# Side-chain replacements in a nanobody against ribosomal protein uS17

The surface covered by the starting nanobody lies on the β-strands and adjoining loops of small ribosomal subunit protein uS17 from Leptospirillum. It combines an arginine-rich strand, exposed nonpolar side chains and a proline-containing segment near the C-terminus.

Target sequence: MSNNPSEVTSSKKIATLQGIVVSNKMMKTVVVEVRRRVLHPLYHKVVSKRSRIKAHTEEQIDIGTEVQLMSTRPISKDKSFKVIKIVSKPKLAESNLGR

Starting nanobody (VHH) sequence: QVQLVESGGGLVQAGGSLRLSCAASGRTDSIVMMGWFRQAPGKEREIVGAIFSSDGTTYYADSVRGRVTISRDYAQNTVYLQMNSLKPEDTAVYYCAAIAVRPNDDSPYYSYSYYWGQGTQVTVSS

Structure prediction before any mutation:
Amino acid sequence: MSNNPSEVTSSKKIATLQGIVVSNKMMKTVVVEVRRRVLHPLYHKVVSKRSRIKAHTEEQIDIGTEVQLMSTRPISKDKSFKVIKIVSKPKLAESNLGR
Amino acid sequence: QVQLVESGGGLVQAGGSLRLSCAASGRTDSIVMMGWFRQAPGKEREIVGAIFSSDGTTYYADSVRGRVTISRDYAQNTVYLQMNSLKPEDTAVYYCAAIAVRPNDDSPYYSYSYYWGQGTQVTVSS
């Protein structure tokens, strides 16, 4: 795993993903839309790729919540990630002071 | 940066209908979700519904399911919330919200920014 060229950085041993929750209707599972930038090998341009990933969670997480995912041992063929962090929530906090 | 302006709130009798509008301006090409949240007095803000830019699908909270419809006018960057069969418990301030992506210098993954309108009051009298 540590020498896989698809890993993000040498300072981290386990790949993490980040995206927003687009479905929370399943028990202990959320669907997360992940957007990432990749260098297109043919055109040498940065392009965006979009995917939807099922992730395990013990907590109820609202639609639109930004979460961080970590790979785990496969729970099933379709689910090998878990939610490890809630990065941000869709709320009007004092941090939105109109600047 | 995205600005959101809601309109269409007001006073309506139970059983009535209202249509809320939310016009988006600024960097609207970065928006990945638009939606509606509401907050009743003494309660936490809750989602009402959302529409996703990636596939146009919609989400509705169970409390309003079957009574509301979200639609989008692509030419005007406007999202509508049509509310029917209104009940007194629908009384709240309704907020338009948008989620936009931005580049993250520390990651190949995007970061997300949340934008909110100032809210529009909906009051349903019995």

Numbering is sequential along each chain, with no antibody scheme applied. All structures and binding effects come from a computer model's assessment of the interface, and none is measured. Each step makes replacements in the incumbent, the best nanobody so far, and is compared with it.

## 1. p.Ser54Lys/p.Tyr112Gln

Binder Ser54 in CDR2 hydrogen-bonds to target Glu33 and Arg52 and rests against Arg50. Tyr112 in CDR3 lies on target Gly19, Ile20 and Glu66. The pair is predicted to impair binding severely, and the starting design remains the incumbent. No reliable pose emerges. Placing lysine among arginines and removing an aromatic ring are both plausible causes.

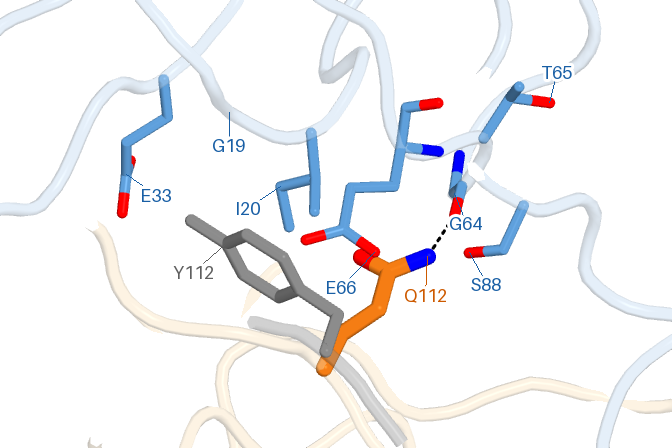
p.Tyr112Gln near target Gly19, Ile20 and Glu66, with the old side chain gray, the new one orange and target residues blue. Dashes in these pictures mark polar contacts in a single prediction; the text counts only contacts that most of the models share.

## 2. p.Ile99Thr/p.Tyr110Asp

In CDR3, Ile99 contacts target Ile20 and Gly64. Tyr110 lies across target Arg35, Arg36, Arg37 and Ser48, with a backbone hydrogen bond to Arg35. The combination is predicted to be deleterious and is discarded. Thr99 retains only Ile20, and binder Phe37 leaves target Pro90. Asp110 forms salt bridges with Arg35 and Arg37, but these apparently cannot offset the packing and backbone bonding lost across the pair.

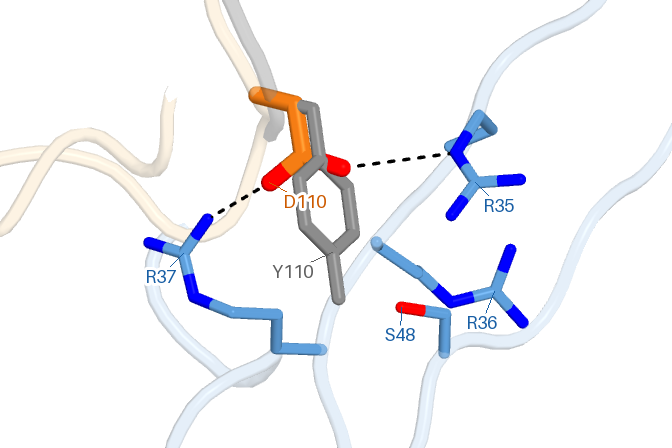
p.Tyr110Asp beside target Arg35, Arg36, Arg37 and Ser48.

## 3. p.Ser54Ala

This replacement removes the hydroxyl from binder Ser54, which bonds to target Glu33 and Arg52. The effect is predicted to be neutral, so the incumbent stands. Ala54 still touches target Arg50 but loses the hydrogen bonds, suggesting that they add little net stability, perhaps because water can satisfy the same groups.

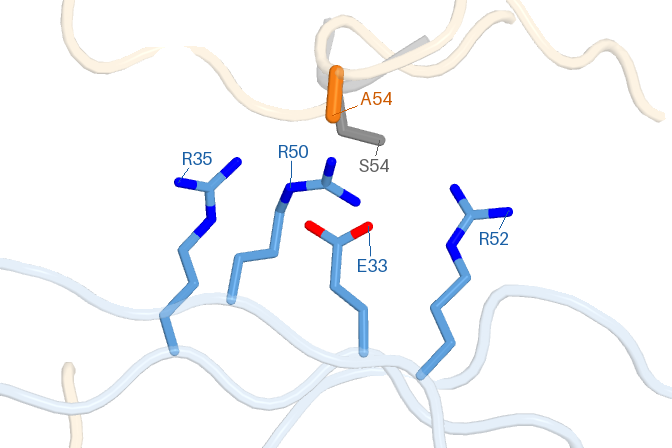
p.Ser54Ala among target Glu33, Arg35, Arg50 and Arg52.

## 4. p.Ser111Arg/p.Tyr114Ala

In CDR3, Ser111 grazes target Glu66, while Tyr114 hydrogen-bonds to the backbone of target Gly64 and sits against Lys89 and Pro90. The step is predicted to impair binding and is rejected. Arg111 only brushes target Gln18 and Glu66, and Ala114 has no lasting contact. Binder Met33 takes over from Ile99 against target Gly64, and Tyr112 gains a backbone hydrogen bond to target Glu66. Uncompensated loss of the Tyr114 contacts is the likelier cause.

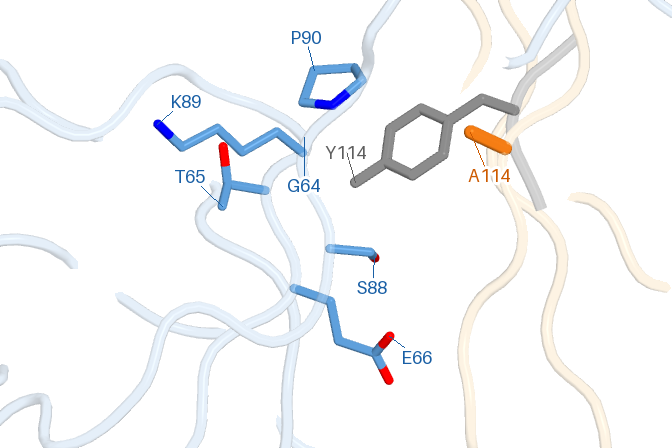
p.Tyr114Ala near target Gly64, Lys89 and Pro90.

## 5. p.Asp55Gly/p.Tyr110Asp

Asp55 in CDR2 forms a salt bridge with target Arg52, and binder Tyr110 covers target Arg35 to Arg37. Together the replacements are predicted to be deleterious, and neither is kept. Gly55 disengages, while Asp110 again pairs with Arg35 and Arg37. Binder Val32, Ser54 and Ile99 also lose packing contacts. The shared result with step 2 suggests that charge is a poor substitute for the Tyr110 ring, although neither step isolates it.

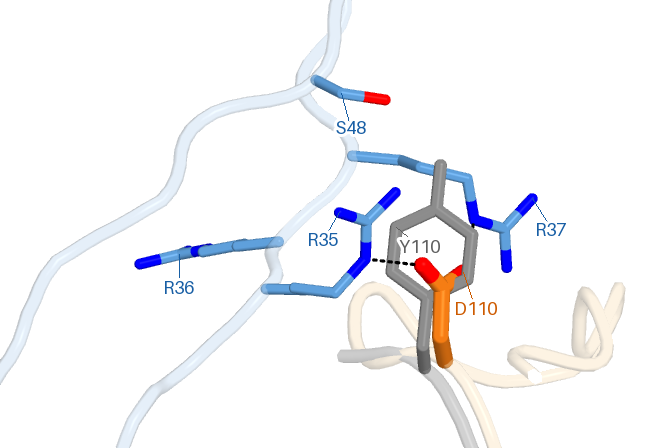
p.Tyr110Asp with target Arg35, Arg36, Arg37 and Ser48.

## 6. p.Asp55Met/p.Pro103Met

Binder Asp55 pairs with target Arg52, and Pro103 in CDR3 rests on target Arg37. Binding is predicted to be essentially unchanged, and the incumbent holds. Each methionine packs against the arginine that its predecessor contacted. The salt bridge therefore seems dispensable, possibly because arginine also offers an aliphatic stem for nonpolar contact.

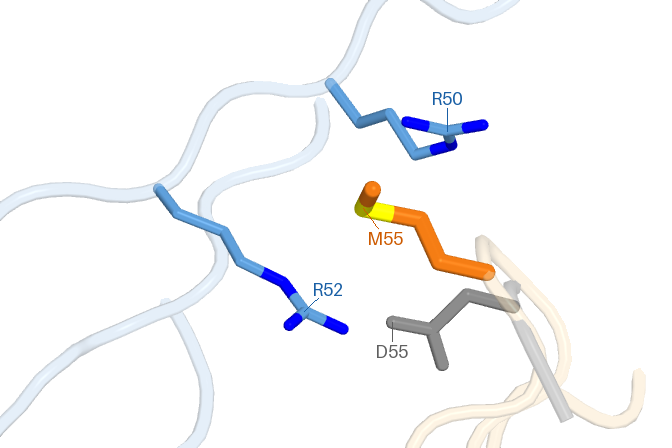
p.Asp55Met beside target Arg50 and Arg52.

## 7. p.Asn104Ser/p.Asp105Tyr

In CDR3, Asn104 makes a backbone hydrogen bond to target Arg37, which Asp105 scarcely reaches. The pair is predicted to be neutral and is not adopted. Ser104 preserves the bond and Tyr105 stays peripheral, so these side chains probably matter little.

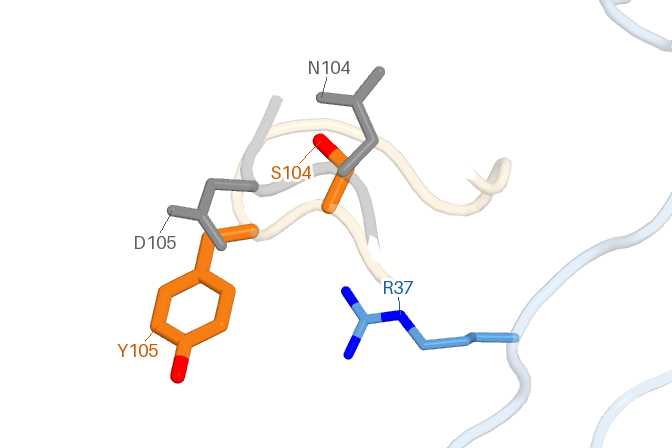
p.Asn104Ser/p.Asp105Tyr next to target Arg37.

## 8. p.Val32Trp/p.Tyr114Ser

Val32 in CDR1 touches target Arg35, and binder Tyr114 spans target Gly64, Lys89 and Pro90. This step is predicted to be strongly deleterious and is dropped. The nanobody cannot be placed with confidence. Tryptophan may crowd the arginine strand, and serine may be too short to replace the tyrosine contacts, but the effects cannot be separated.

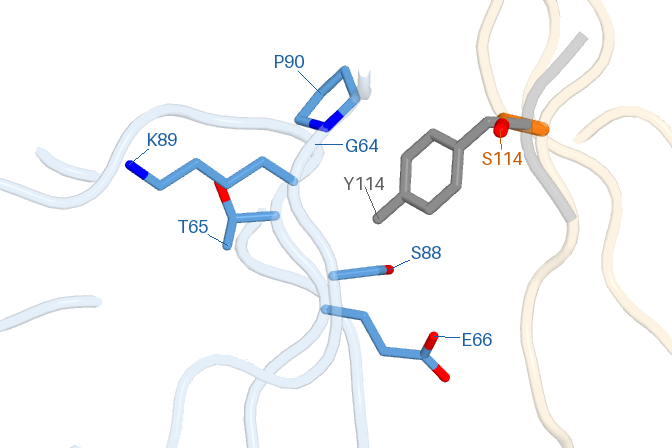
p.Tyr114Ser near target Gly64, Lys89 and Pro90.

## 9. p.Val101Ala

Val101 in CDR3 makes only glancing contact with target Arg35. Shortening it is predicted to improve binding, and the variant becomes the incumbent. Ala101 is just as marginal, so the contacts do not explain the gain. The smaller residue may let the loop settle more easily.

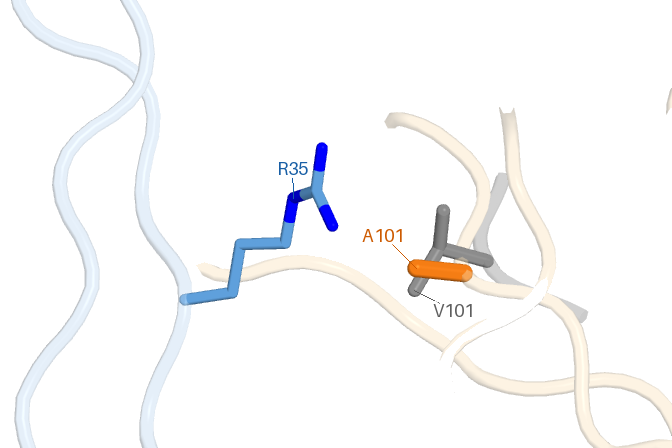
p.Val101Ala beside target Arg35.

## 10. p.Tyr114Glu

Binder Tyr114 bonds to the backbone of target Gly64 and leans on Lys89 and Pro90. Its replacement alone is predicted to impair binding sharply, leaving the incumbent in place. Glu114 keeps Pro90 and hydrogen-bonds to the backbone of target Lys91, but gives up Gly64 and Lys89. In this sequence context, the new bond appears insufficient to replace the tyrosine's contribution.

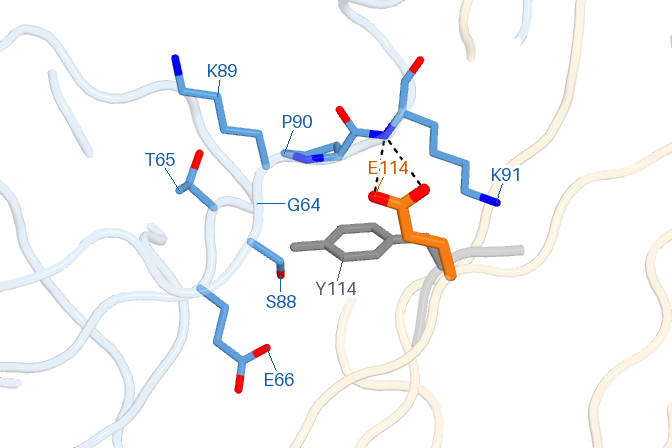
p.Tyr114Glu near target Gly64, Lys89, Pro90 and Lys91.

## 11. p.Ser54Thr/p.Tyr114Glu

Binder Ser54 faces target Glu33, Arg50 and Arg52, while Tyr114 reaches target Gly64, Lys89 and Pro90. The outcome is predicted to be highly deleterious, and the variant is discarded. No dependable pose is obtained. Given step 10, Glu114 could account for the decline, leaving the effect of Thr54 unresolved.

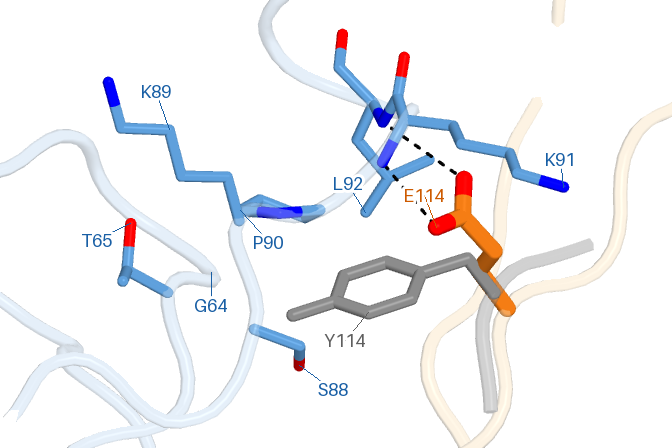
p.Tyr114Glu with target Gly64, Pro90, Lys91 and Leu92.

## 12. p.Asp55Tyr/p.Pro108Val

Binder Asp55 is salt-bridged to target Arg52, and Pro108 in CDR3 shares a backbone-to-backbone hydrogen bond with target Arg37. The replacements are predicted to have no appreciable effect and are not retained. Tyr55 lies against Arg52, Val108 keeps the bond, and binder Tyr60 adds a backbone hydrogen bond to target Lys25. Packing again seems to stand in for the salt bridge, while a main-chain bond plausibly needs no particular side chain.

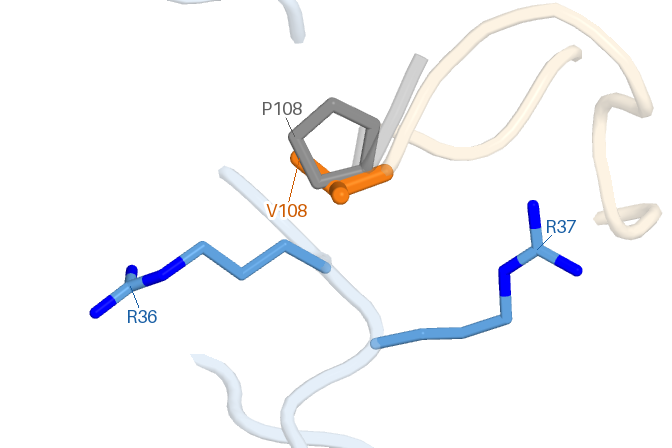
p.Pro108Val beside target Arg36 and Arg37.

## 13. p.Tyr59Phe

Tyr59 in CDR2 rests on target Lys25 and Ile63. Removing its hydroxyl is predicted to be neutral, and the incumbent is unchanged. Phe59 keeps Ile63 but loses Lys25, which suggests that the hydroxyl and the lysine contact contribute little.

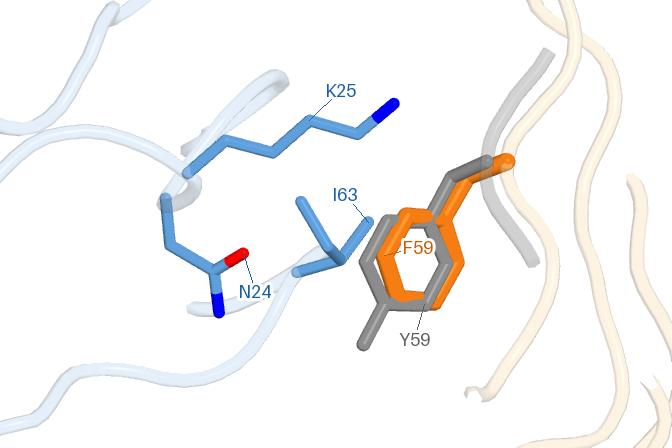
p.Tyr59Phe near target Asn24, Lys25 and Ile63.

## 14. p.Ser111Asn/p.Tyr114Gly

Binder Ser111 skims target Gln18 and Glu66, and Tyr114 engages target Gly64, Lys89 and Pro90. The pair is predicted to impair binding greatly and is rejected. Asn111 remains marginal and Gly114 holds no stable contact, although binder Met33 reaches target Gly64. Leaving position 114 without a side chain is the probable cause, perhaps compounded by glycine's flexibility.

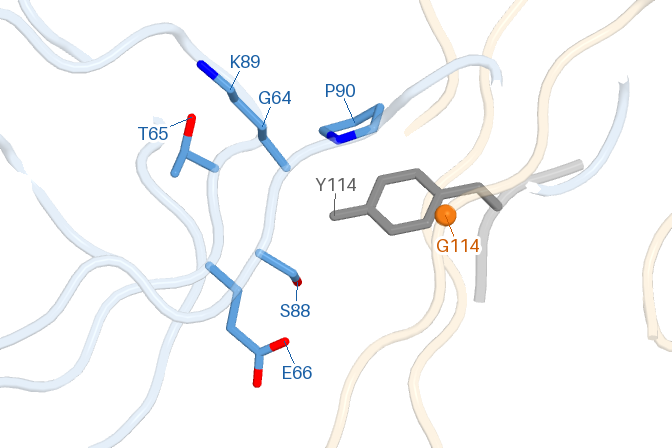
p.Tyr114Gly near target Gly64, Lys89 and Pro90.

## 15. p.Ser107Trp/p.Tyr109Ala

In the incumbent's CDR3, Ser107 has no persistent target contact, whereas Tyr109 lies against target Leu17, Val34 and Arg36. The combination is predicted to be beneficial and becomes the new incumbent.

Trp107 covers target Arg37, Val38 and Val46, and Ala109 makes a backbone hydrogen bond to Arg37. Binder Pro108 now packs against target Arg36 and Arg37, while Tyr110 loses its backbone bond to target Arg35. The indole may bury new nonpolar surface while alanine lets the loop approach the strand, but neither replacement is tested alone.

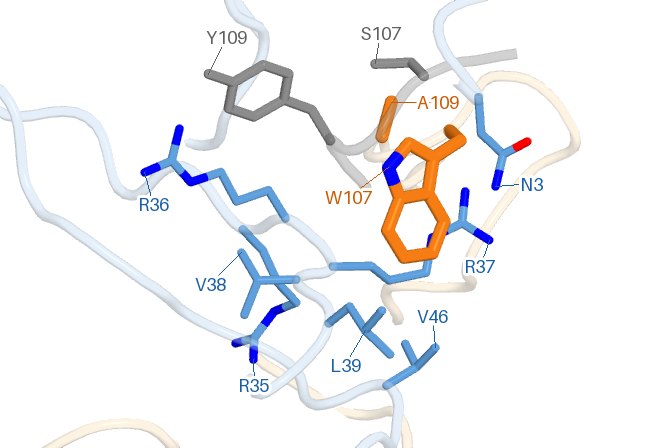
p.Ser107Trp/p.Tyr109Ala along target Arg36, Arg37, Val38 and Val46.

## 16. p.Phe52Thr/p.Tyr114Glu

Phe52 in CDR2 contacts target Val22 and Ile63. Binder Tyr114 now bonds to the backbone of target Gly64 and Glu66 and rests on Lys89 and Pro90. This pair is predicted to improve binding and is carried forward.

The nanobody shifts on the target. Thr52 retains Val22, while Glu114 packs against target Pro90 and Lys91 and hydrogen-bonds to the backbone of Lys91 and Leu92. In CDR1, Asp29 and Ile31 gain backbone hydrogen bonds to target Arg35, and Val32 reaches target Ile20. Binder Phe37, Ile47 and Ser54 lose contact with target Pro90, Ile63 and Arg50, respectively.

The smaller residue at position 52 may permit a pose that suits glutamate, unlike that of step 10. However, Trp107 and Ala109 were also absent then, so Thr52 alone cannot be credited.

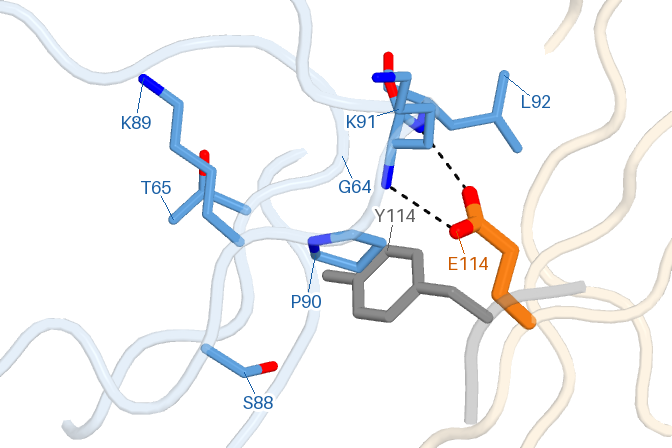
p.Tyr114Glu beside target Pro90, Lys91 and Leu92.

## Final design

The best design overall carries p.Phe52Thr/p.Val101Ala/p.Ser107Trp/p.Tyr109Ala/p.Tyr114Glu. It is predicted to improve binding greatly over the start, and its interface is modelled with confidence.

Final sequence: QVQLVESGGGLVQAGGSLRLSCAASGRTDSIVMMGWFRQAPGKEREIVGAITSSDGTTYYADSVRGRVTISRDYAQNTVYLQMNSLKPEDTAVYYCAAIAARPNDDWPAYSYSEYWGQGTQVTVSS

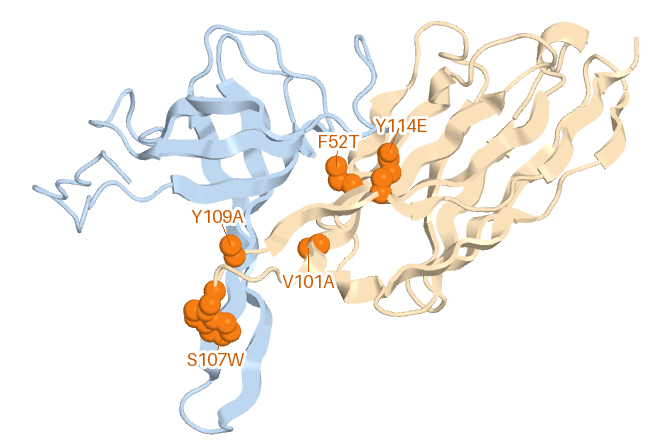
The final complex, with the target pale blue, the binder pale orange and side chains that differ from the start as orange spheres.

## What the predictions favor at this site

Along target Arg35 to Arg37, the predictions favor backbone hydrogen bonds from CDR1 and CDR3 together with aromatic packing. Binder Tyr110 covers the arginines, and Trp107, paired with a small residue at 109, extends coverage to target Val38 and Val46. Alanine is preferred to valine at binder position 101.

Target Ile20, Val22, Ile63 and Gly64 are met mainly by nonpolar or aromatic side chains at binder positions 32, 33, 59, 99 and 112. Near target Pro90, binder position 114 appears to need a side chain that both packs and hydrogen-bonds to the backbone. Tyrosine suits the original pose, and glutamate is favored only alongside Thr52, Trp107 and Ala109.

The predictions argue against very small residues at 114 and against trading the Tyr110 ring for a negative charge. Binder Lys54, Gln112 and Trp32 also warrant caution, though each appears only in a pair. Binder positions 55, 103, 104, 105 and 108 tolerate change with no predicted gain, and on this basic surface the modelled interface seems to depend more on packing and backbone bonding than on salt bridges.